Interviewer: How does a nanobody grip a surface where hydrophobic side chains lie among amides and charges? That is the problem on this helix and neighbouring strand of the ribosomal processing cysteine protease Prp from Clostridiaceae.

The target is: MINIVFTKKHNCFVSFNINGHAGFSEEGYDVVCSAVSALAYTFANGITEIVGANAEISICDGFLSLDLKNEAVSNIEKCQILMKTMLSGMQNMEINYGDYIKVEIEEVQ

The starting nanobody is: QVQLQESGGGLVQAGGSLRLSCAVSGITVSDAYMYWYRQAPGKQRELVAIINVYGITRYADSAKGRFTISRDNTKNTVYLQMDNLKPEDTAVYYCNAINVEGQYWGQGTQVTVSS

Designer: It has to cover the greasy parts while giving polar groups partners. Structures and outcomes here are all computed, so any statement about binding is a prediction from a modelled interface. Numbering is sequential along each chain, with no antibody scheme.

The binder's Tyr33 and Tyr35, in CDR1, meet the target helix around Gln91 and Glu94. In CDR2, Ile50, Asn52 and Arg58 gather around the target's Ile95. CDR3 reaches the target's Lys8, Lys84, Gln91 and Ile105.

Interviewer: Each mutant is compared with the incumbent, the best design so far. What about tyrosine in place of Val100 and histidine in place of Gln103, both in CDR3?

Designer: The pair comes out far behind in the prediction. Val100 rests against the target's Lys84, and Gln103 hydrogen-bonds to the backbone of its Ile105. The mutant has no reliable placement. Tyrosine may be too bulky, or histidine may miss that backbone, but the effects can't be separated.

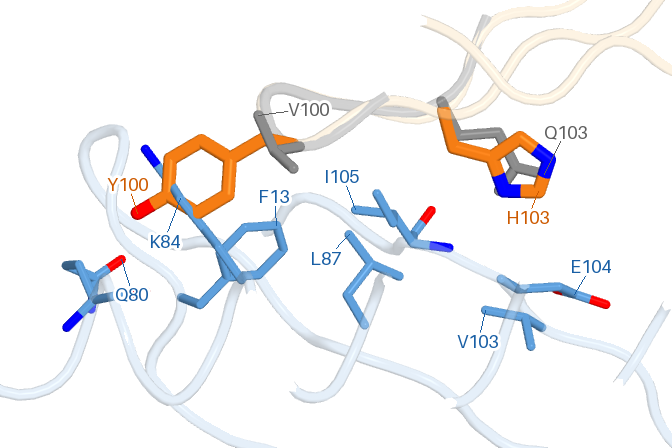
Tyrosine in place of Val100 and histidine in place of Gln103, overlaid on the earlier pose near Lys84 and Ile105, with old side chains gray, new ones orange and target residues blue. The close-ups each come from a single predicted structure, whose polar contacts are dashed; the description keeps to bonds found in a majority of the models.

Interviewer: And phenylalanine in place of Arg58, in CDR2?

Designer: It is predicted to impair binding. Arginine hydrogen-bonds to the target backbone at Ile95 and Asn96, lies against Ile95 and Gly98, and forms a salt bridge with Asp99. Phenylalanine offers neither charge nor hydrogen-bond donors, which probably explains why the pose becomes uncertain.

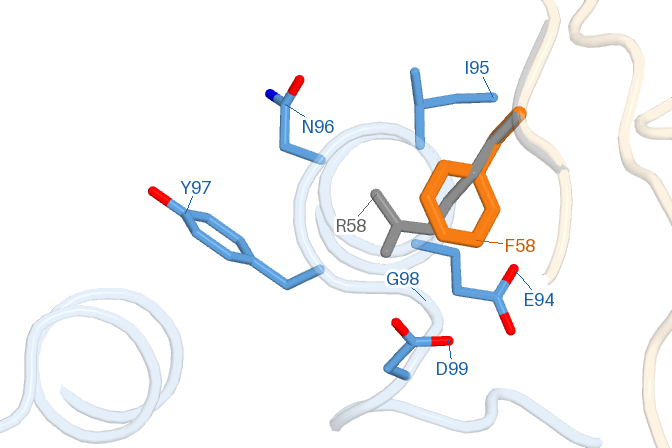
Phenylalanine in place of Arg58, overlaid on the earlier pose beside the target's Ile95, Asn96 and Asp99.

Interviewer: Serine in place of Asn52, with threonine in place of Val53?

Designer: This mutant comes out ahead in the prediction and becomes the incumbent. Serine touches the target's Ile95 as asparagine does, while neither residue at 53 makes lasting contact. The binder's Tyr33 and Ile56 now reach Ile95 too. A smaller residue at 52 may let them close in, though the threonine could contribute.

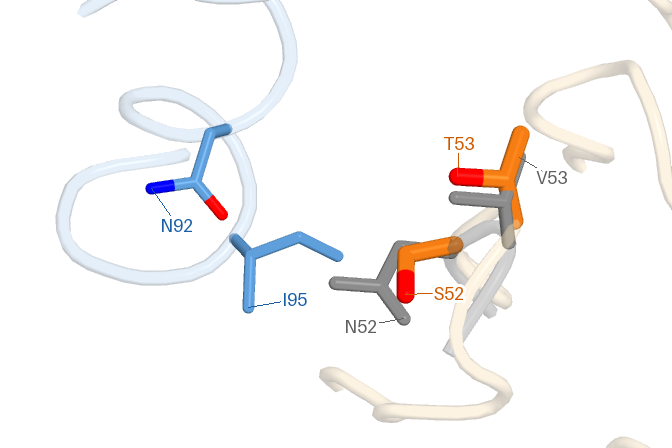
Serine in place of Asn52 and threonine in place of Val53, near the target's Asn92 and Ile95.

Interviewer: What happens with histidine in place of Tyr33 and phenylalanine in place of Gly102?

Designer: Predicted binding is much impaired. Tyr33 covers the target's Gln91, Asn92 and Ile95 and hydrogen-bonds to the Asn92 backbone, while Gly102 in CDR3 just grazes its Lys8 and Ile105. No dependable pose emerges. The smaller, more polar ring may cover the helix poorly, or phenylalanine may crowd the loop.

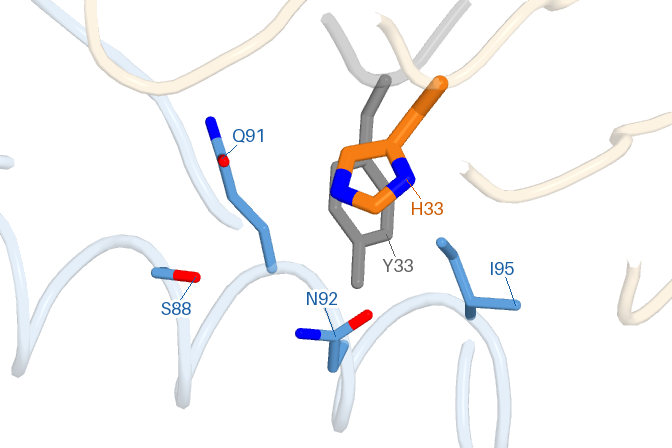
Histidine in place of Tyr33, beside the target's Gln91, Asn92 and Ile95.

Interviewer: Tyrosine in place of Ser52, and arginine in place of Gly102?

Designer: Together they fall far behind in the prediction, with no settled arrangement. Serine sits against the target's Ile95, and glycine skims Lys8 and Ile105. Both replacements add considerable bulk, and arginine brings positive charge near that lysine, so either could be responsible.

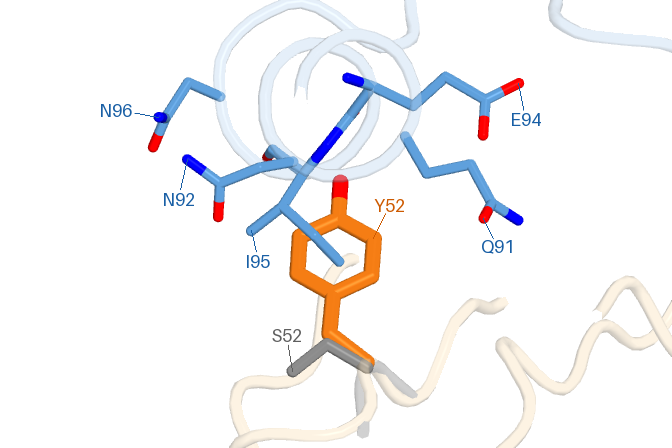
Tyrosine in place of Ser52, overlaid on the earlier pose near the target's Asn92 and Ile95.

Interviewer: What about leucine in place of Ser52, alone?

Designer: That is predicted to impair binding severely. Leucine might seem a natural partner for the target's Ile95, yet swapping serine's contact for it leaves the complex unresolved. I infer that the space is too tight or the wrong shape for a large hydrophobic side chain.

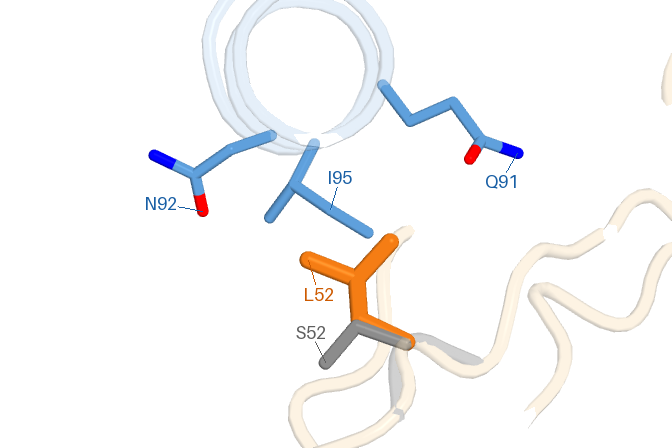
Leucine in place of Ser52, overlaid on the earlier pose near the target's Gln91, Asn92 and Ile95.

Interviewer: In CDR1, phenylalanine in place of Tyr33 and asparagine in place of Tyr35?

Designer: The prediction puts this mutant behind, and in a different pose. Phe33 leaves the helix for the target's Asn17, Phe63 and Ser65. Tyr35 hydrogen-bonds to the target's Gln91 and Glu94 and leans on Glu94, whereas Asn35 holds nothing steadily. Asparagine may be too short to anchor the helix, although neither mutation is isolated.

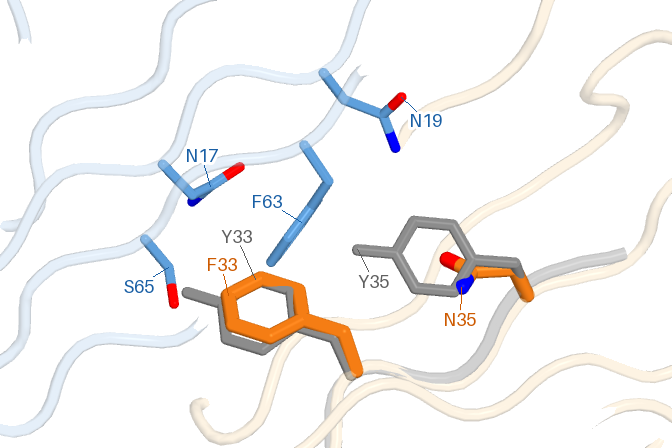
Phenylalanine in place of Tyr33 and asparagine in place of Tyr35, with the old binder overlaid on the new pose near the target's Asn17, Phe63 and Ser65.

Interviewer: Valine in place of Arg58, together with leucine in place of Ile98?

Designer: They come out a long way behind in the prediction, without a trustworthy pose. Valine cannot supply arginine's hydrogen bonds or its salt bridge to the target's Asp99. Ile98, in CDR3, nestles against the target's Gln91 and Ile105 and bonds to Gln91 through its backbone. Leucine branches differently and might disturb that fit.

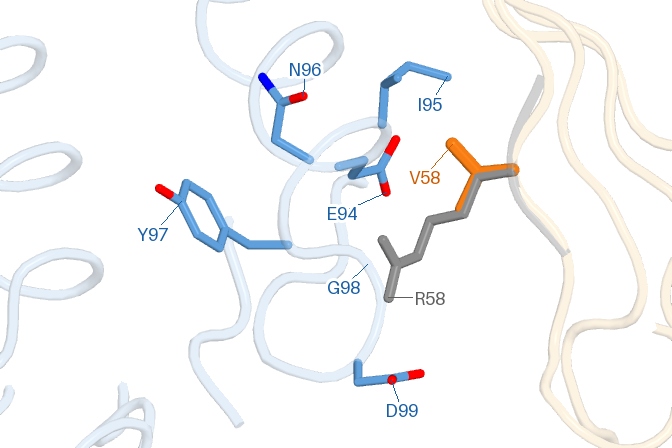
Valine in place of Arg58, overlaid on the earlier pose beside the target's Ile95, Asn96 and Asp99.

Interviewer: Aspartate in place of Ser52, and serine in place of Asn99?

Designer: Binding is predicted to suffer badly, and the docking is indeterminate. Aspartate would put a charge where serine meets the target's hydrophobic Ile95, which is plausibly costly. The binder's Asn99 only brushes the target's Leu87 and Ile105, but it may help shape CDR3.

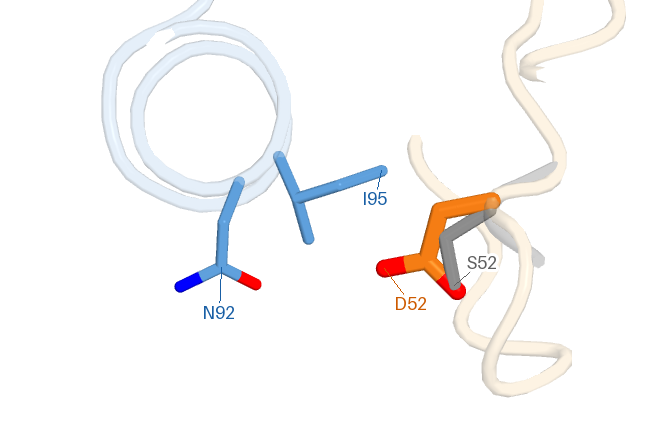
Aspartate in place of Ser52, overlaid on the earlier pose near the target's Asn92 and Ile95.

Interviewer: How about phenylalanine in place of Tyr33, with aspartate in place of Gln103?

Designer: This pair is predicted to improve binding, and both mutations carry forward. Phe33 still covers the target's Gln91, Asn92 and Ile95, without tyrosine's hydrogen bond, so the hydroxyl looks dispensable. Like glutamine, Asp103 lies against the target's Ile105 and bonds to its backbone. The contacts don't explain the gain, but they do cast suspicion on Asn35 in the earlier change of pose.

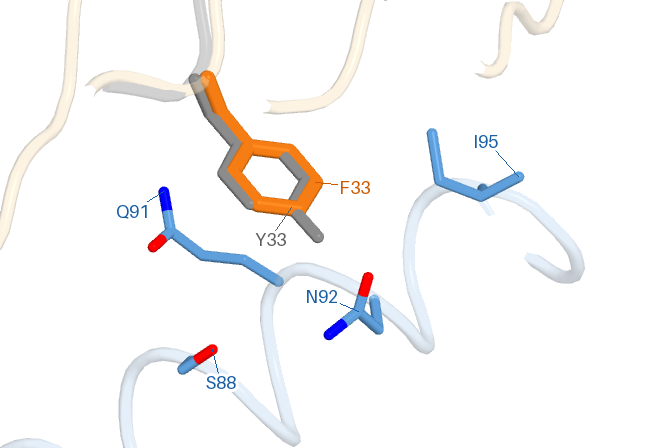
Phenylalanine in place of Tyr33, beside the target's Gln91, Asn92 and Ile95.

Interviewer: Leucine in place of Gly102, and serine in place of Asp103?

Designer: That mutant trails far behind in the prediction and finds no convincing position. Glycine makes only glancing contact with the target's Ile105, while aspartate bonds to its backbone. Serine may not reach, or the loop may need glycine's small size and flexibility.

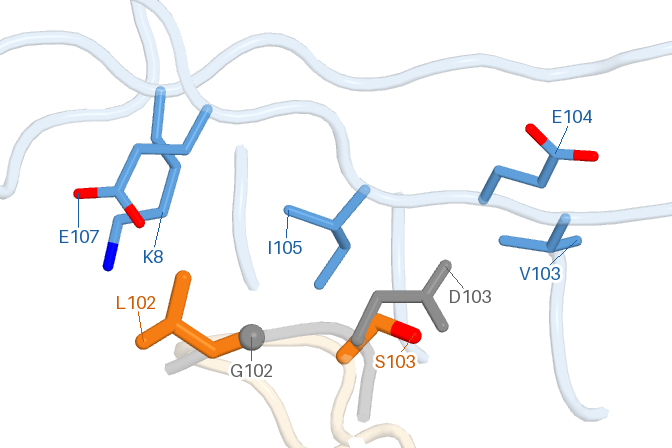
Leucine in place of Gly102 and serine in place of Asp103, near the target's Lys8, Glu104 and Ile105.

Interviewer: Leucine in place of Ile98, combined with serine in place of Asn99?

Designer: A large loss of binding is predicted, with the pose in doubt. Ile98 fits against the target's Gln91 and Ile105, and Asn99 lightly touches its Leu87 and Ile105. These modest swaps may reshape CDR3. Each appears in another losing pair, but neither appears alone.

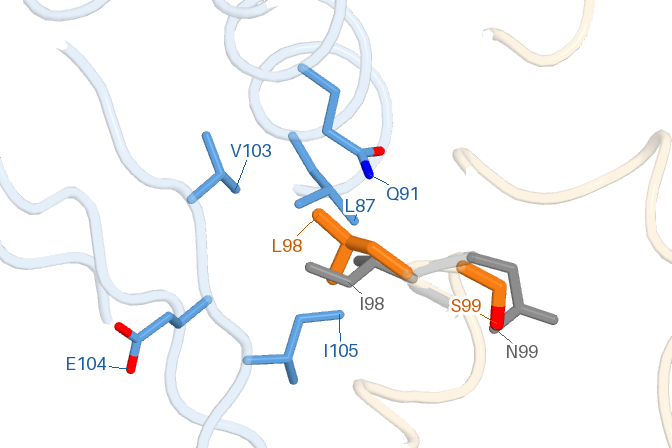
Leucine in place of Ile98 and serine in place of Asn99, overlaid on the earlier pose near the target's Leu87, Gln91 and Ile105.

Interviewer: Leucine in place of Phe33, and isoleucine in place of Val100?

Designer: The prediction leaves them well behind, with no clear binding mode. Leucine lacks the flat ring that spreads over the target's Gln91, Asn92 and Ile95, and isoleucine adds a carbon where valine meets its Lys84. Both stay hydrophobic, so shape seems to matter at one position or both.

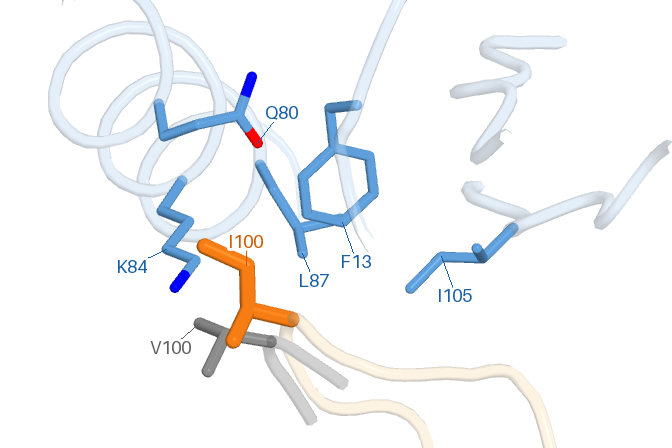
Isoleucine in place of Val100, overlaid on the earlier pose near the target's Phe13, Lys84 and Leu87.

Interviewer: Serine in place of Thr28, in CDR1?

Designer: Predicted binding is essentially unchanged, and the incumbent stays. Neither residue has sustained contact with the target, so losing a methyl group there apparently matters little.

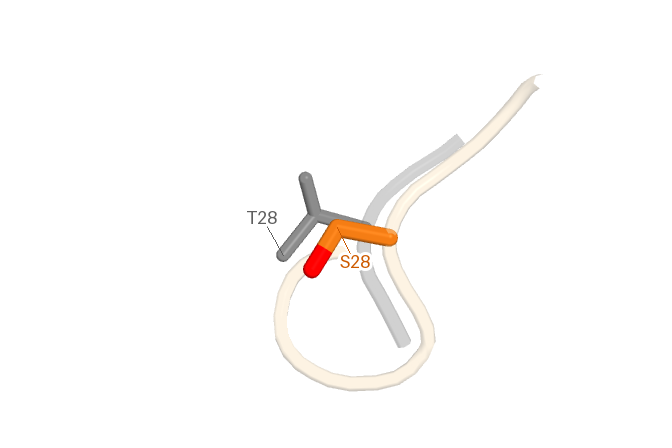
Serine in place of Thr28, with no target residue close enough to draw.

Interviewer: Histidine in place of Phe33, plus tryptophan in place of Arg58?

Designer: They are predicted to impair binding greatly, and the model cannot place the mutant securely. Histidine makes the ring over the target's Ile95 smaller and more polar. Tryptophan cannot form arginine's salt bridge to Asp99 and is unlikely to reproduce its bonds to the backbone of Ile95 and Asn96.

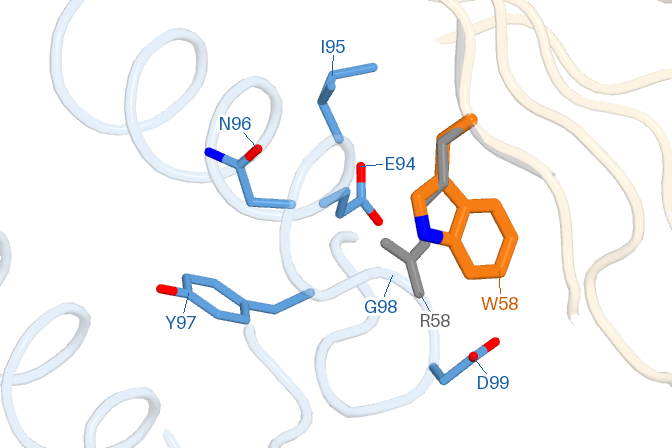
Tryptophan in place of Arg58, overlaid on the earlier pose beside the target's Ile95, Asn96 and Asp99.

Interviewer: Phenylalanine in place of Val29, in CDR1?

Designer: It comes out ahead in the prediction and takes over as incumbent. Neither side chain engages the target steadily. Elsewhere, the binder's Val100 gains a backbone hydrogen bond to the target's Lys8, while Glu101 loses a salt bridge to Lys8 and Arg58 slips off Gly98. The ring may reposition the loops from within, but the contacts give no direct explanation.

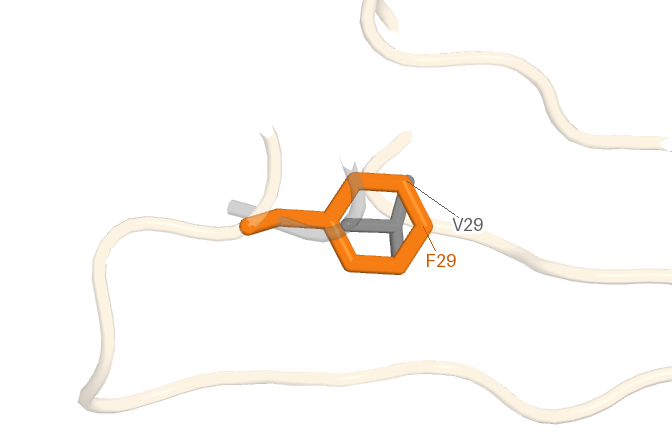
Phenylalanine in place of Val29, with no target residue near enough to draw.

Interviewer: Histidine in place of Ile98?

Designer: This single mutation lands far behind in the prediction, and no firm pose remains. Isoleucine packs against the target's Gln91 and Ile105, with its backbone bonded to Gln91. A flat, polar ring probably suits that space poorly and may displace the backbone as well.

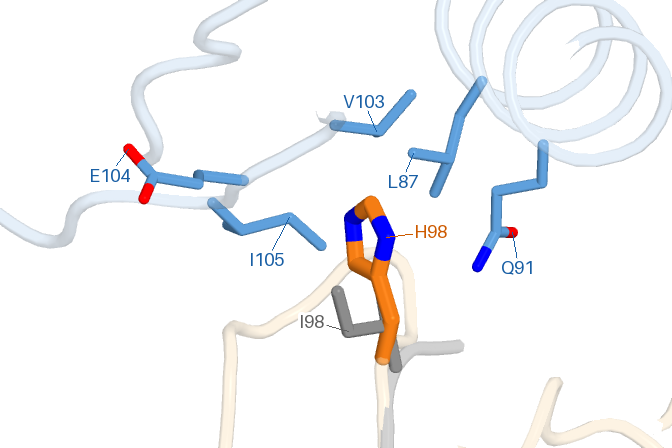
Histidine in place of Ile98, overlaid on the earlier pose near the target's Leu87, Gln91 and Ile105.

Interviewer: Threonine in place of Phe33, and valine in place of Asp103?

Designer: Predicted binding drops sharply, and the orientation is uncertain. Threonine offers much less surface than phenylalanine to the target's Gln91, Asn92 and Ile95. Valine's side chain cannot hydrogen-bond to the target's Ile105 backbone. Either loss could account for it.

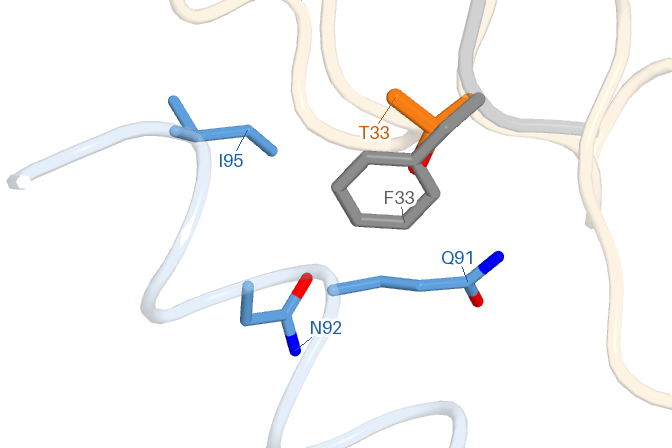
Threonine in place of Phe33, beside the target's Gln91, Asn92 and Ile95.

Interviewer: In CDR2, lysine in place of Tyr54 and serine in place of Ile56?

Designer: The mutant comes out ahead in the prediction and becomes the incumbent. Neither residue at 54 keeps contact with the target, and serine only grazes Ile95 where isoleucine packs against it. That packing seems expendable, but the contacts don't account for the improvement or show which mutation supplies it.

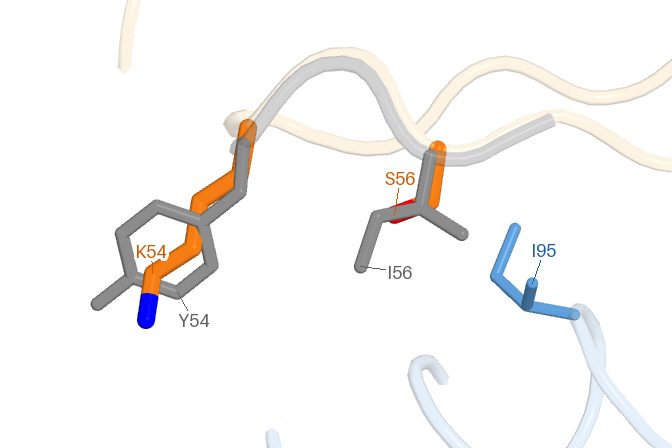
Lysine in place of Tyr54 and serine in place of Ile56, near the target's Ile95.

Interviewer: Which design is best overall?

Designer: That one, which is far ahead of the start in the prediction and has a confidently modelled interface. It carries Phe29, Phe33, Ser52, Thr53, Lys54, Ser56 and Asp103.

Its sequence is: QVQLQESGGGLVQAGGSLRLSCAVSGITFSDAFMYWYRQAPGKQRELVAIISTKGSTRYADSAKGRFTISRDNTKNTVYLQMDNLKPEDTAVYYCNAINVEGDYWGQGTQVTVSS

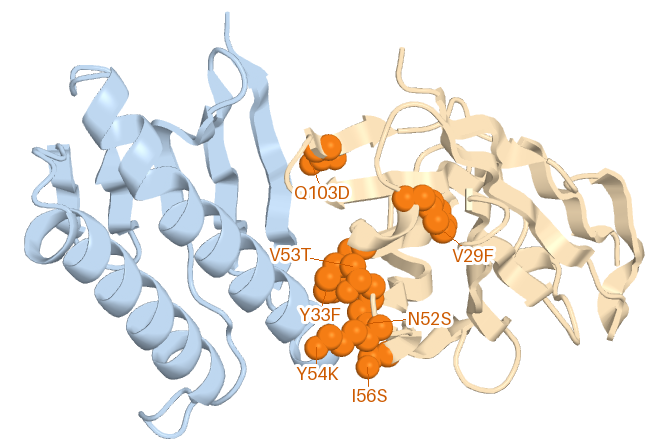
The final complex, with the target pale blue, the binder pale orange and side chains that differ from the start as orange spheres.

Interviewer: So what does this target want from a binder?

Designer: The predictions favor close coverage of its helix from Gln91 to Ile95. On the binder, that means a phenylalanine or tyrosine ring at 33, Tyr35 bonding to Gln91 and Glu94, Ile50 against Glu94 and Ile95, and a small, uncharged residue at 52. Arginine at 58 suits the backbone at the helix's end and the target's Asp99.

In CDR3, they favor isoleucine at 98, compact Val100 against the target's Lys84, backbone bonds from Val100 and Glu101 to its Lys8, and a side chain at 103, such as aspartate, that can bond to its Ile105 backbone. Positions away from the target can matter too, as Phe29 shows.

The clearest things to avoid are leucine at 52, histidine at 98 and losing Arg58. The predictions also discourage charge at 52, shortening Tyr35, giving up the benzene ring at 33, and enlarging Val100 or Gly102, though that evidence comes only from paired mutations.